# A Nanobody on a Bacterial Protoporphyrinogen Dehydrogenase: Reading the Interface

## The starting design and how it sits

Our target today is menaquinone-dependent protoporphyrinogen IX dehydrogenase from Lampropedia aestuarii, possibly only one domain of it. The binder is a nanobody, a single antibody domain that usually meets its target through three loops, CDR1, CDR2 and CDR3. Everything said here about binding, structures and outcomes alike, is computed, not measured.

The target sequence: MCTPSPPDATQALTQPPVLLVYASHFGQAKQITLAIAEQLRQQGIAAHCMALPSGQAVQAIAGHWRAVLWIASVRYGRFAKSLAPFIHAQQAAAAQTPWGFASVSLTARKPEKRSPEAHRNTQQFLARLQQQGLQPQWAAVFPGALRYPRYGWLDKHMIGLIMRITGGVTDTRLEVEYTDWDAVRAWASQIAATLQAD

The starting nanobody: EVQLVESGGGVVQPGGSLRLSCAASGSIDYIILMAWYRQAPGKQRELVALIALEDLIDSADSVKGRFTISRVNAKDTVYLQMNSLRPEDTALYYCYMFDDSDDRYGHYWGQGTLVTVSS

Structure prediction before any mutation:
């Protein structure tokens, strides 16, 4: 007479959440991240948002993730210095987990700059990762926002100078939002559809 | 701890050319822009030309078509090619650098190199 099998160790049946990690200098990349998460949730996909850790050793973010999305603003032509190390650490810990990258920049206010291939900073960043064996399944470029009143004195001066060179708004009393929210939601919807097909 | 060293200044006749060089040394993290400024006697320091983010270039209207700024990507060096020089280009020319580090921004000035345009 056989005895019953031992009890199951776990009964969790829900899919793991998508992890969204944002690196935001002035808040717009955070807002874009929250919009992506909301769109995923509306389509039945759990989402967890957090800021890129700072002041800590670079290591994988613990947890079981259905996918990992990195949303990062460009400031002065670069992403946060720790961004690529964190992506490497996360990939090393979970090589089978699909991942995506979206950049947020003022140069993408120009529509011809709104793709990873056309946006130089994004293209260069992803090319360096690809040379190291890391390629995202999803990539996007979103225009950010110009928020002069929120900048400290040095950022206000330097951003104004760069905008003058690139033909943008230089009146430091203004705020201008360039973000195409429909494009942000469409990108999130594309990711949701991909995840749900499997 | 960053130092900027200019060279290439001198005396030249109107219509002549000079090439200024600025080499940056020290603890450099990430150069956002390098620029040339000038200060003529009795005048305020003014921007001559800048290069930002490797390839965004701007210059003062008074030097457009005559002066060209460039940067060698593998070096922390910026150049100013000055052609068709005029007496009003006589000034002390300063190199400027703005960099971004994990801790804070740095901005640095060189000591200047004198350009004299006279017949």
């Amino acid at each position: 007479m056989c005895t019953p099998s031992p009890p199951d160790a776990t009964q969790a049946l829900t899919q793991p959440p998508v992890l969204l990690v944002y690196a935001s200098h002035f808040g717009q990349a955070k807002q874009i991240t929250l919009a992506i998460a909301e769109q995923l949730r509306q389509q039945g996909i759990a989402a967890h948002c957090m800021a890129l850790p700072s002041g800590q050793a670079v290591q994988a973010i613990a947890g079981h993730w259905r996918a990992v999305l990195w949303i990062a603003s460009v400031r002065y032509g670069r992403f946060a210095k720790s961004l690529a190390p964190f992506i490497h650490a996360q990939q090393a810990a979970a090589a089978q987990t699909p991942w995506g990258f979206a950049s947020v920049s003022l140069t993408a206010r120009k529509p011809e700059k709104r793709s990873p291939e056309a946006h130089r900073n994004t293209q260069q960043f992803l090319a360096r990762l690809q040379q190291q064996g890391l390629q995202p399944q999803w990539a996007a470029v979103f225009p950010g926002a110009l928020r002069y009143p929120r900048y400290g004195w040095l950022d206000k001066h330097m951003i104004g100078l760069i905008m003058r060179i690139t033909g943008g708004v230089t009146d430091t009393r203004l705020e201008v939002e360039y973000t195409d929210w429909d494009a942000v939601r469409a990108w999130a919807s594309q990711i949701a559809a991909t995840l749900q097909a499997d | 701890e960053v130092q900027l060293v200019e060279s290439g200044g001198g005396v030249v006749q109107p219509g002549g050319s000079l090439r200024l060089s600025c080499a940056a040394s020290g603890s450099i993290d990430y150069i956002i822009l390098m620029a040339w400024y000038r200060q003529a006697p009795g005048k305020q320091r003014e921007l001559v030309a800048l290069i930002a983010l490797e390839d965004l270039i701007d210059s003062a209207d008074s030097v457009k078509g005559r002066f060209t700024i460039s940067r060698v990507n593998a070096k922390d060096t910026v150049y100013l090619q000055m052609n068709s020089l005029r007496p009003e280009d006589t000034a002390l020319y300063y190199c400027y650098m703005f960099d971004d580090s994990d801790d804070r921004y740095g901005h640095y000035w060189g000591q200047g190199t004198l350009v004299t345009v006279s017949s």

Residues are numbered sequentially along each chain, so antibody numbering schemes do not apply.

In the predicted complex, the nanobody faces two kinds of surface. One is a positively charged target loop, with Arg75, Tyr76, Arg78 and Lys81. The other is helical and largely greasy, with Leu154, Met158, Leu161, Ile162 and Ile165, plus charged residues such as Arg120 and Asp155. Binder acids Asp29, Asp100 and Asp102 pair with the charged loop, and Asp55 pairs with Arg120. Binder residues Leu33, Leu50, Leu56 and Phe98 cover the greasy part. We change the binder a little at a time, always comparing with the best design so far, the parent.

## The charged target loop, met by CDR1 and CDR3

We begin in CDR1 with Y30Q. This variant is expected to be a weaker binder, so the starting design remains the parent. There, the side chain of Tyr30 hydrogen-bonds to the backbone of target Tyr76 and lies against Arg78. The model finds no dependable placement for the variant. Glutamine is polar but has no aromatic ring, which probably leaves Arg78 less well covered.

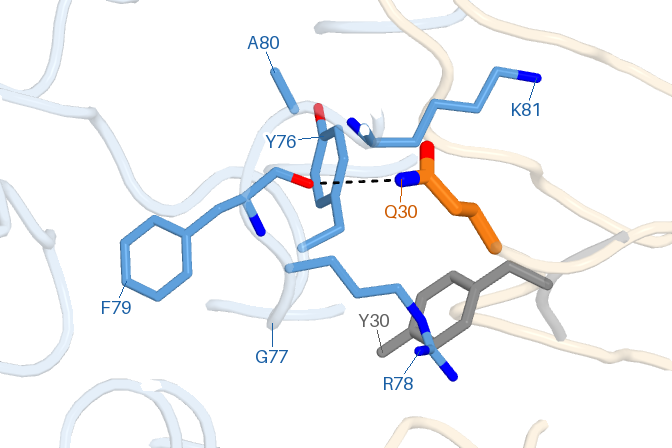
Close-up of Y30Q, with the old side chain in gray, the new one in orange and target residues, including Tyr76 and Arg78, in blue. Throughout, dashed lines are the polar contacts of just the one model drawn; a bond that most other predictions lack is treated as absent in the text.

In CDR3 we try D100P. It too is expected to be a weaker binder than the parent, which we keep. Asp100 forms a salt bridge with target Arg75. Proline carries no charge and cannot replace that pairing, a likely part of the cost, although the variant's own pose is too uncertain to read.

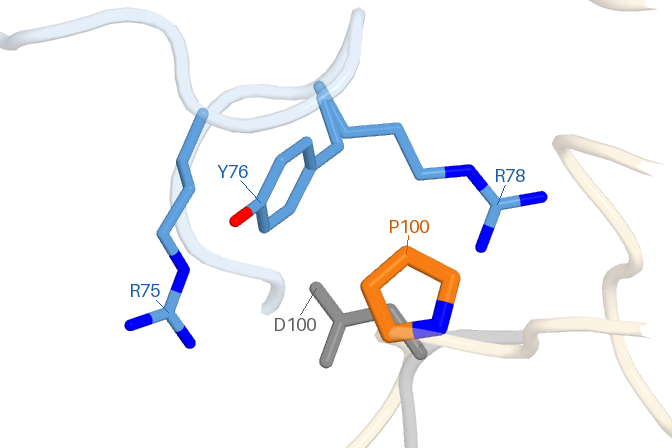
Close-up of D100P near target residues Arg75, Tyr76 and Arg78.

## The greasy helix surface, met by CDR1 and CDR2

Next comes L33R, back in CDR1. The prediction is a weaker binder, and the parent stands. Leu33 rests on target Met158, in a largely hydrophobic neighborhood. Arginine brings a positive charge that probably sits poorly there, but without a reliable pose we cannot see where it goes.

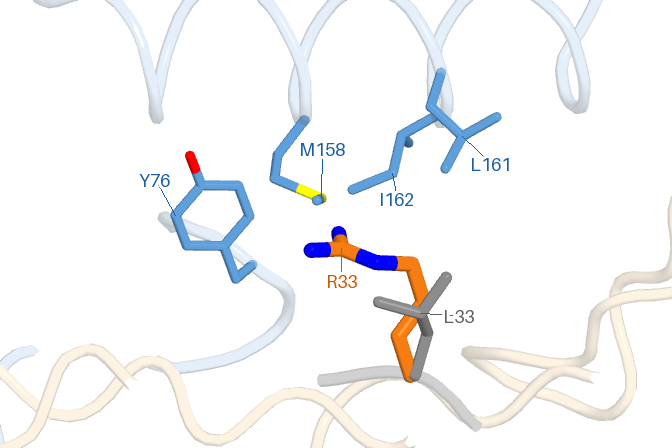
Close-up of L33R, laid onto the earlier design's pose, with target residues Tyr76, Met158, Leu161 and Ile162.

L50I, in CDR2, is a much gentler mutation. Even so, the variant is expected to be a weaker binder, and we stay with the parent. Leu50 packs against target Leu161. Isoleucine is just as greasy but differently shaped, so fit may be the issue; with the pose unsettled, the contacts cannot confirm it.

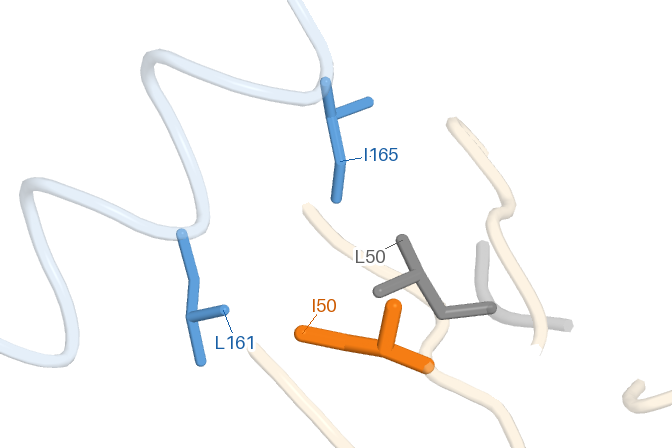
Close-up of L50I beside target residues Leu161 and Ile165.

## The polar edges, met by CDR3 and CDR2

Now Y105D, in CDR3. This variant is expected to be a weaker binder than the parent, which goes forward unchanged. Tyr105 does several jobs: it hydrogen-bonds to target Arg75 and Asp155, and packs on both of them and on Leu154. Aspartate is far smaller and has no ring, so it probably cannot cover the same surface. The model offers no clear pose to check this against.

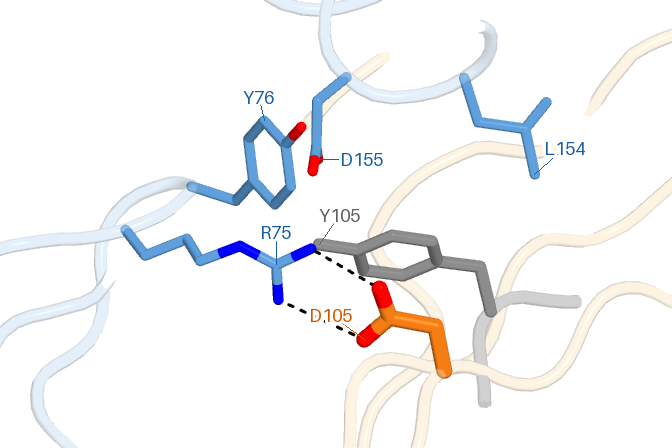
Close-up of Y105D among target residues Arg75, Tyr76, Leu154 and Asp155.

At another edge, in CDR2, we make D55G. Again the variant is expected to be a weaker binder, and the parent is retained. Asp55 forms a salt bridge with target Arg120. Glycine has no side chain to offer, so losing that charge pair is the plausible reason, even though the variant's placement is not trustworthy.

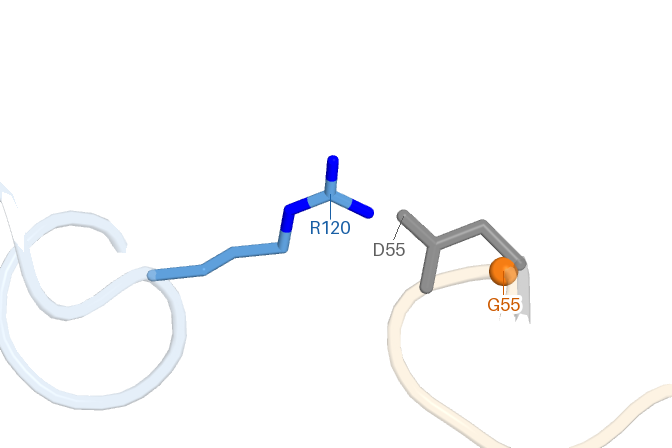
Close-up of D55G, laid onto the earlier design's pose, with target residue Arg120.

## The center, and the tip of CDR3

We return to the center with L33Q. This variant is expected to be a stronger binder, and it becomes the new parent. Gln33 still packs on target Met158, as Leu33 did. Around it, binder Ile32 now also reaches Met158, and Leu53 reaches Ile162. Glutamine is polar but uncharged, which may be why this spot tolerates it better than arginine.

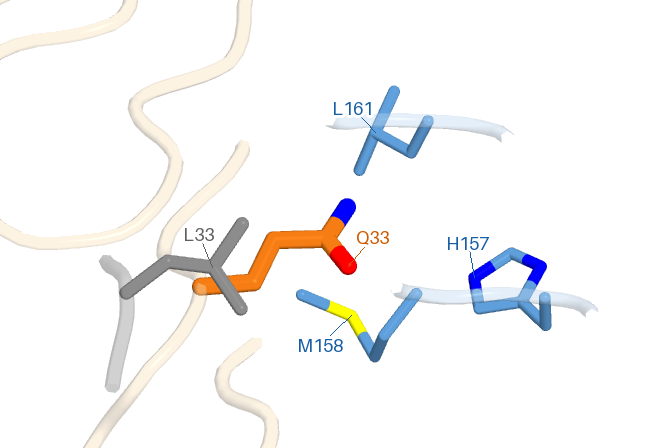
Close-up of L33Q with target residues His157, Met158 and Leu161.

At the tip of CDR3, two mutations arrive together, D99E and S101K. The pair is expected to be a stronger binder than the parent and takes its place. Neither residue holds a steady target contact, before or after. What appears instead is a salt bridge between neighboring Asp103 and target Arg75. The mutations may help indirectly, but the contacts do not show how, and we cannot divide the credit.

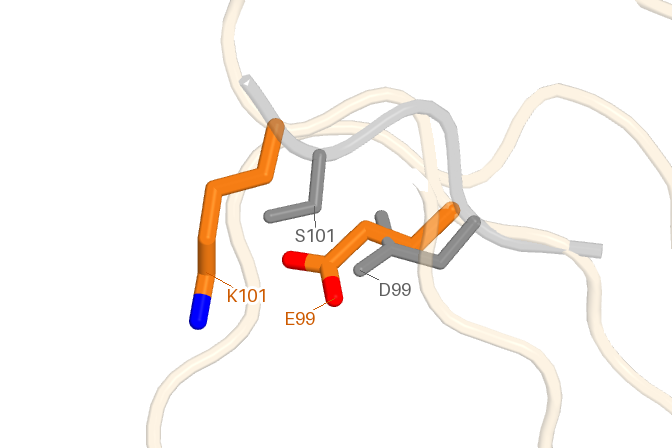
Close-up of D99E and S101K, where no target residue is close enough to be drawn.

## CDR2 over the helix, and the charged loop again

A52V adds bulk in CDR2. The variant is expected to bind about as well as the parent, so the parent stays. Ala52 makes only slight contact with the helix, whereas Val52 packs on target Leu161 and Ile162. Meanwhile, Leu53 loses Ile162 and Asp103 loses its salt bridge with Arg75, while the backbone of Asp102 gains a hydrogen bond to Arg75. The extra greasy contact is probably offset by these losses.

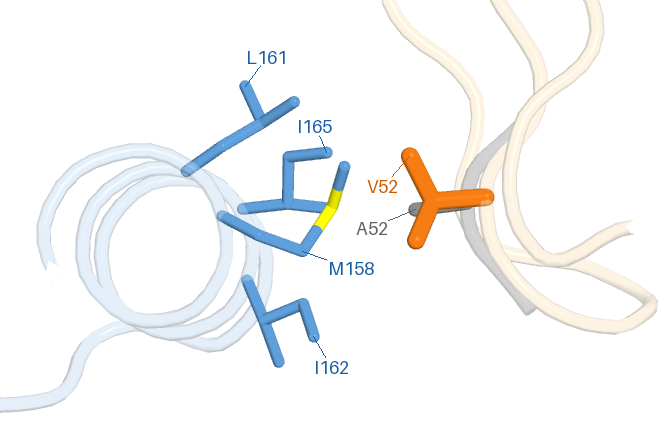
Close-up of A52V near target residues Met158, Leu161, Ile162 and Ile165.

D100P now returns, this time in the improved parent. The variant is expected to be a much weaker binder, and the parent is kept. In this parent, Asp100 forms salt bridges with target Arg75 and Arg78, and its backbone hydrogen-bonds to Arg78. Pro100 keeps only a faint touch on Leu154. Asp103 loses its bridge to Arg75, and Tyr105 loses its hydrogen bonds to Arg75 and Asp155, though it gains packing on Trp153. A neutral residue here probably leaves the arginines poorly matched.

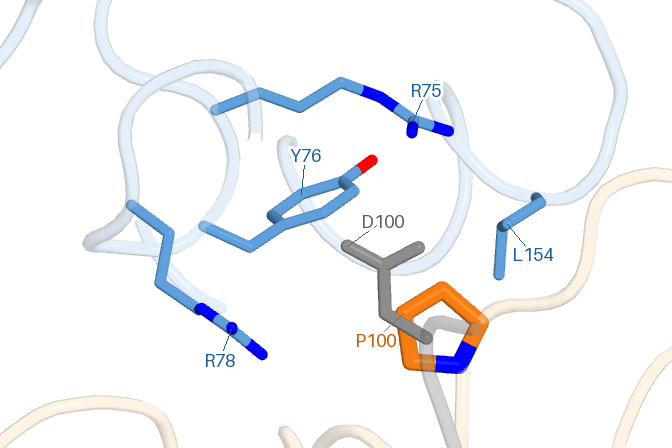
Close-up of D100P near target residues Arg75, Tyr76, Arg78 and Leu154.

## Aromatic and acidic positions, changed in pairs

Here Y30W and D58Y come together. This variant is expected to be a much weaker binder, and the parent holds. Trp30 keeps both of the contacts Tyr30 had, to the Tyr76 backbone and to Arg78. Tyr58 still packs on target Ile165 but loses the salt bridge that Asp58 makes with Arg164. The Asp103 bridge to Arg75 goes too, while the backbone of Asp102 gains a hydrogen bond to Arg75. Lost charge pairing is a reasonable suspect, but the two mutations are not separated.

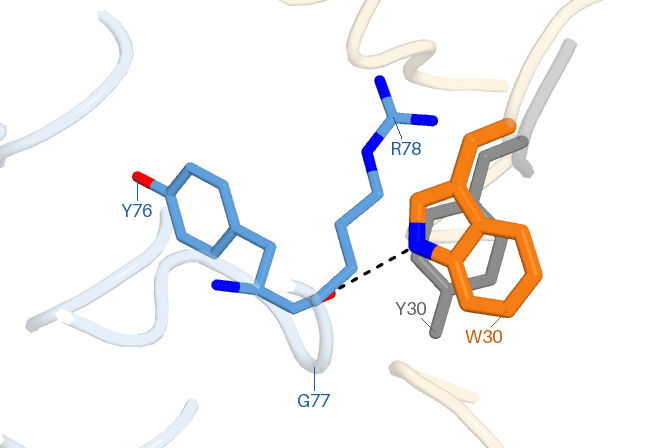
Close-up of Y30W with target residues Tyr76, Gly77 and Arg78.

Another pair follows, D58N with Y105W. It is likewise expected to be a much weaker binder, so the parent remains. Asn58, being neutral, keeps Ile165 but loses the bridge to Arg164. Trp105 still packs on Leu154 and now on Asp155, yet it loses the hydrogen bonds to Arg75 and Asp155. Asp102 gains a bridge to Arg78 as Asp103 loses its own to Arg75. Weaker polar pairing probably matters, but either mutation could carry the blame.

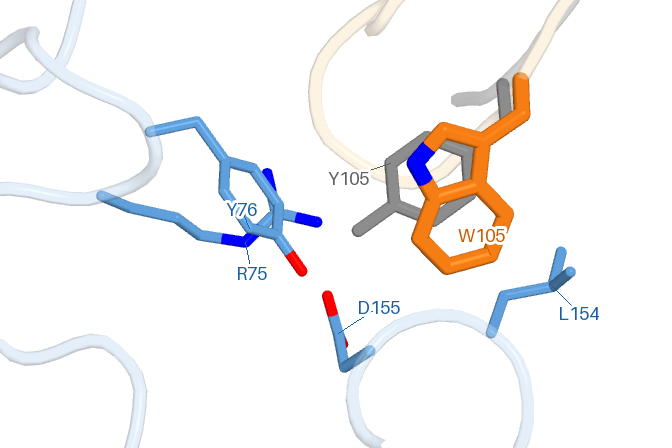
Close-up of Y105W among target residues Arg75, Tyr76, Leu154 and Asp155.

## The greasy contacts of CDR1 and CDR2

L50S stands alone, which makes it easier to read. The variant is expected to be a much weaker binder, and the parent is unchanged. Leu50 packs on target Leu161, while Ser50 has no steady contact at all. Serine is small and polar, so it probably leaves this greasy spot uncovered.

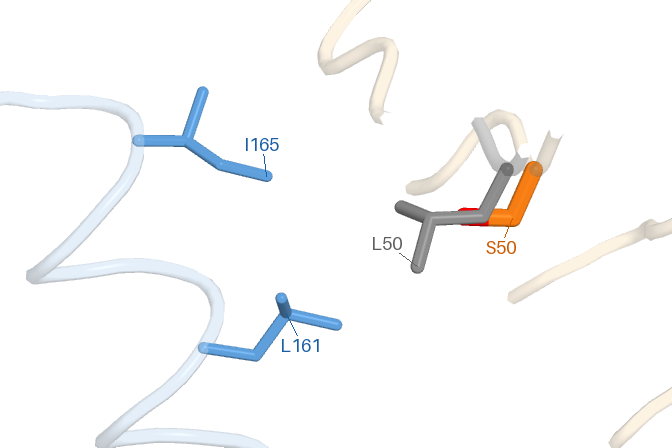
Close-up of L50S near target residues Leu161 and Ile165.

I32N and L53M are made together. The variant is expected to be a much weaker binder, and the parent survives. Ile32 packs on target Tyr76 and Met158, and Leu53 on Tyr76 and Ile162. Asparagine trades a greasy side chain for a polar one, whereas methionine stays greasy, so I32N looks the more suspicious. With no reliable pose and no single-mutation variant, that remains a guess.

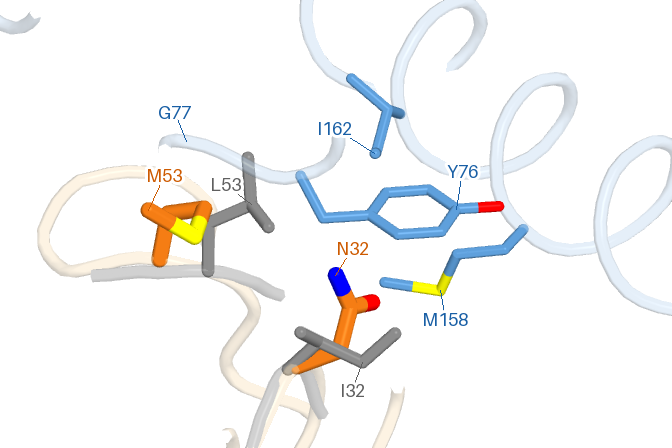
Close-up of I32N and L53M, laid onto the earlier design's pose, with target residues Tyr76, Gly77, Met158 and Ile162.

## The far end of CDR3

Finally, H107R. This variant is expected to be a stronger binder than the parent and replaces it. His107 only grazes target Leu154, while Arg107 packs on it. Arginine's longer side chain probably covers more of that surface; no new salt bridge accompanies it.

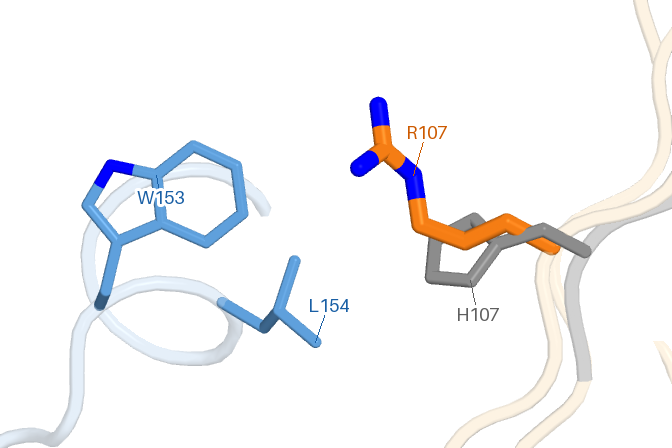
Close-up of H107R with target residues Trp153 and Leu154.

That last parent is the best design overall. It carries L33Q, D99E, S101K and H107R, and is expected to be a much stronger binder than the starting design.

The final nanobody: EVQLVESGGGVVQPGGSLRLSCAASGSIDYIIQMAWYRQAPGKQRELVALIALEDLIDSADSVKGRFTISRVNAKDTVYLQMNSLRPEDTALYYCYMFEDKDDRYGRYWGQGTLVTVSS

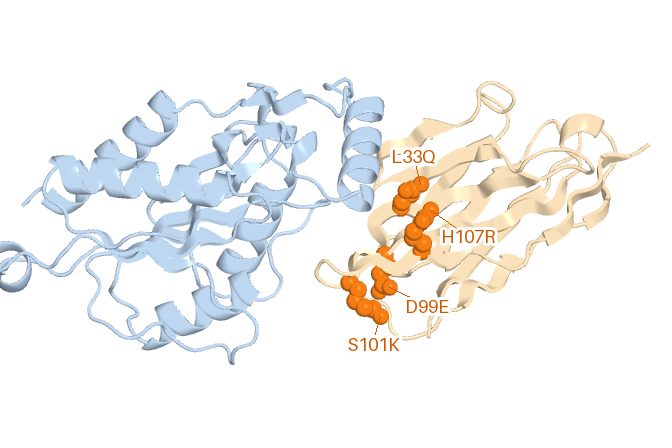
The whole final complex, with the target in pale blue, the binder in pale orange and the changed side chains as orange spheres.

## What this target wants from a binder

The predictions favor acids facing the target's basic residues. Asp100 opposite Arg75 is the best supported, since proline fares worse in both parents. Asp55 opposite Arg120 also looks worth keeping. Asp58 opposite Arg164 probably is too, though both of its replacements come with a second mutation.

Over the helices, they favor a well-fitted greasy side chain at position 50, where leucine is preferred to isoleucine and, more strongly, to serine. Ile32 and Leu53 appear to belong to the same surface, but they are tested only together. Position 52 accepts alanine or valine about equally. Position 33 prefers neutral glutamine to leucine, and arginine is best avoided there.

Tyrosine is the favored choice at 30 and 105, where a ring and a polar group work together. Glutamine at 30 and aspartate at 105 are both predicted to weaken binding; tryptophan is tested only within pairs, so its own effect stays open. At 107, a long arginine that covers Leu154 is favored over histidine. Glutamate at 99 with lysine at 101 helps as a pair, for reasons the contacts leave unclear.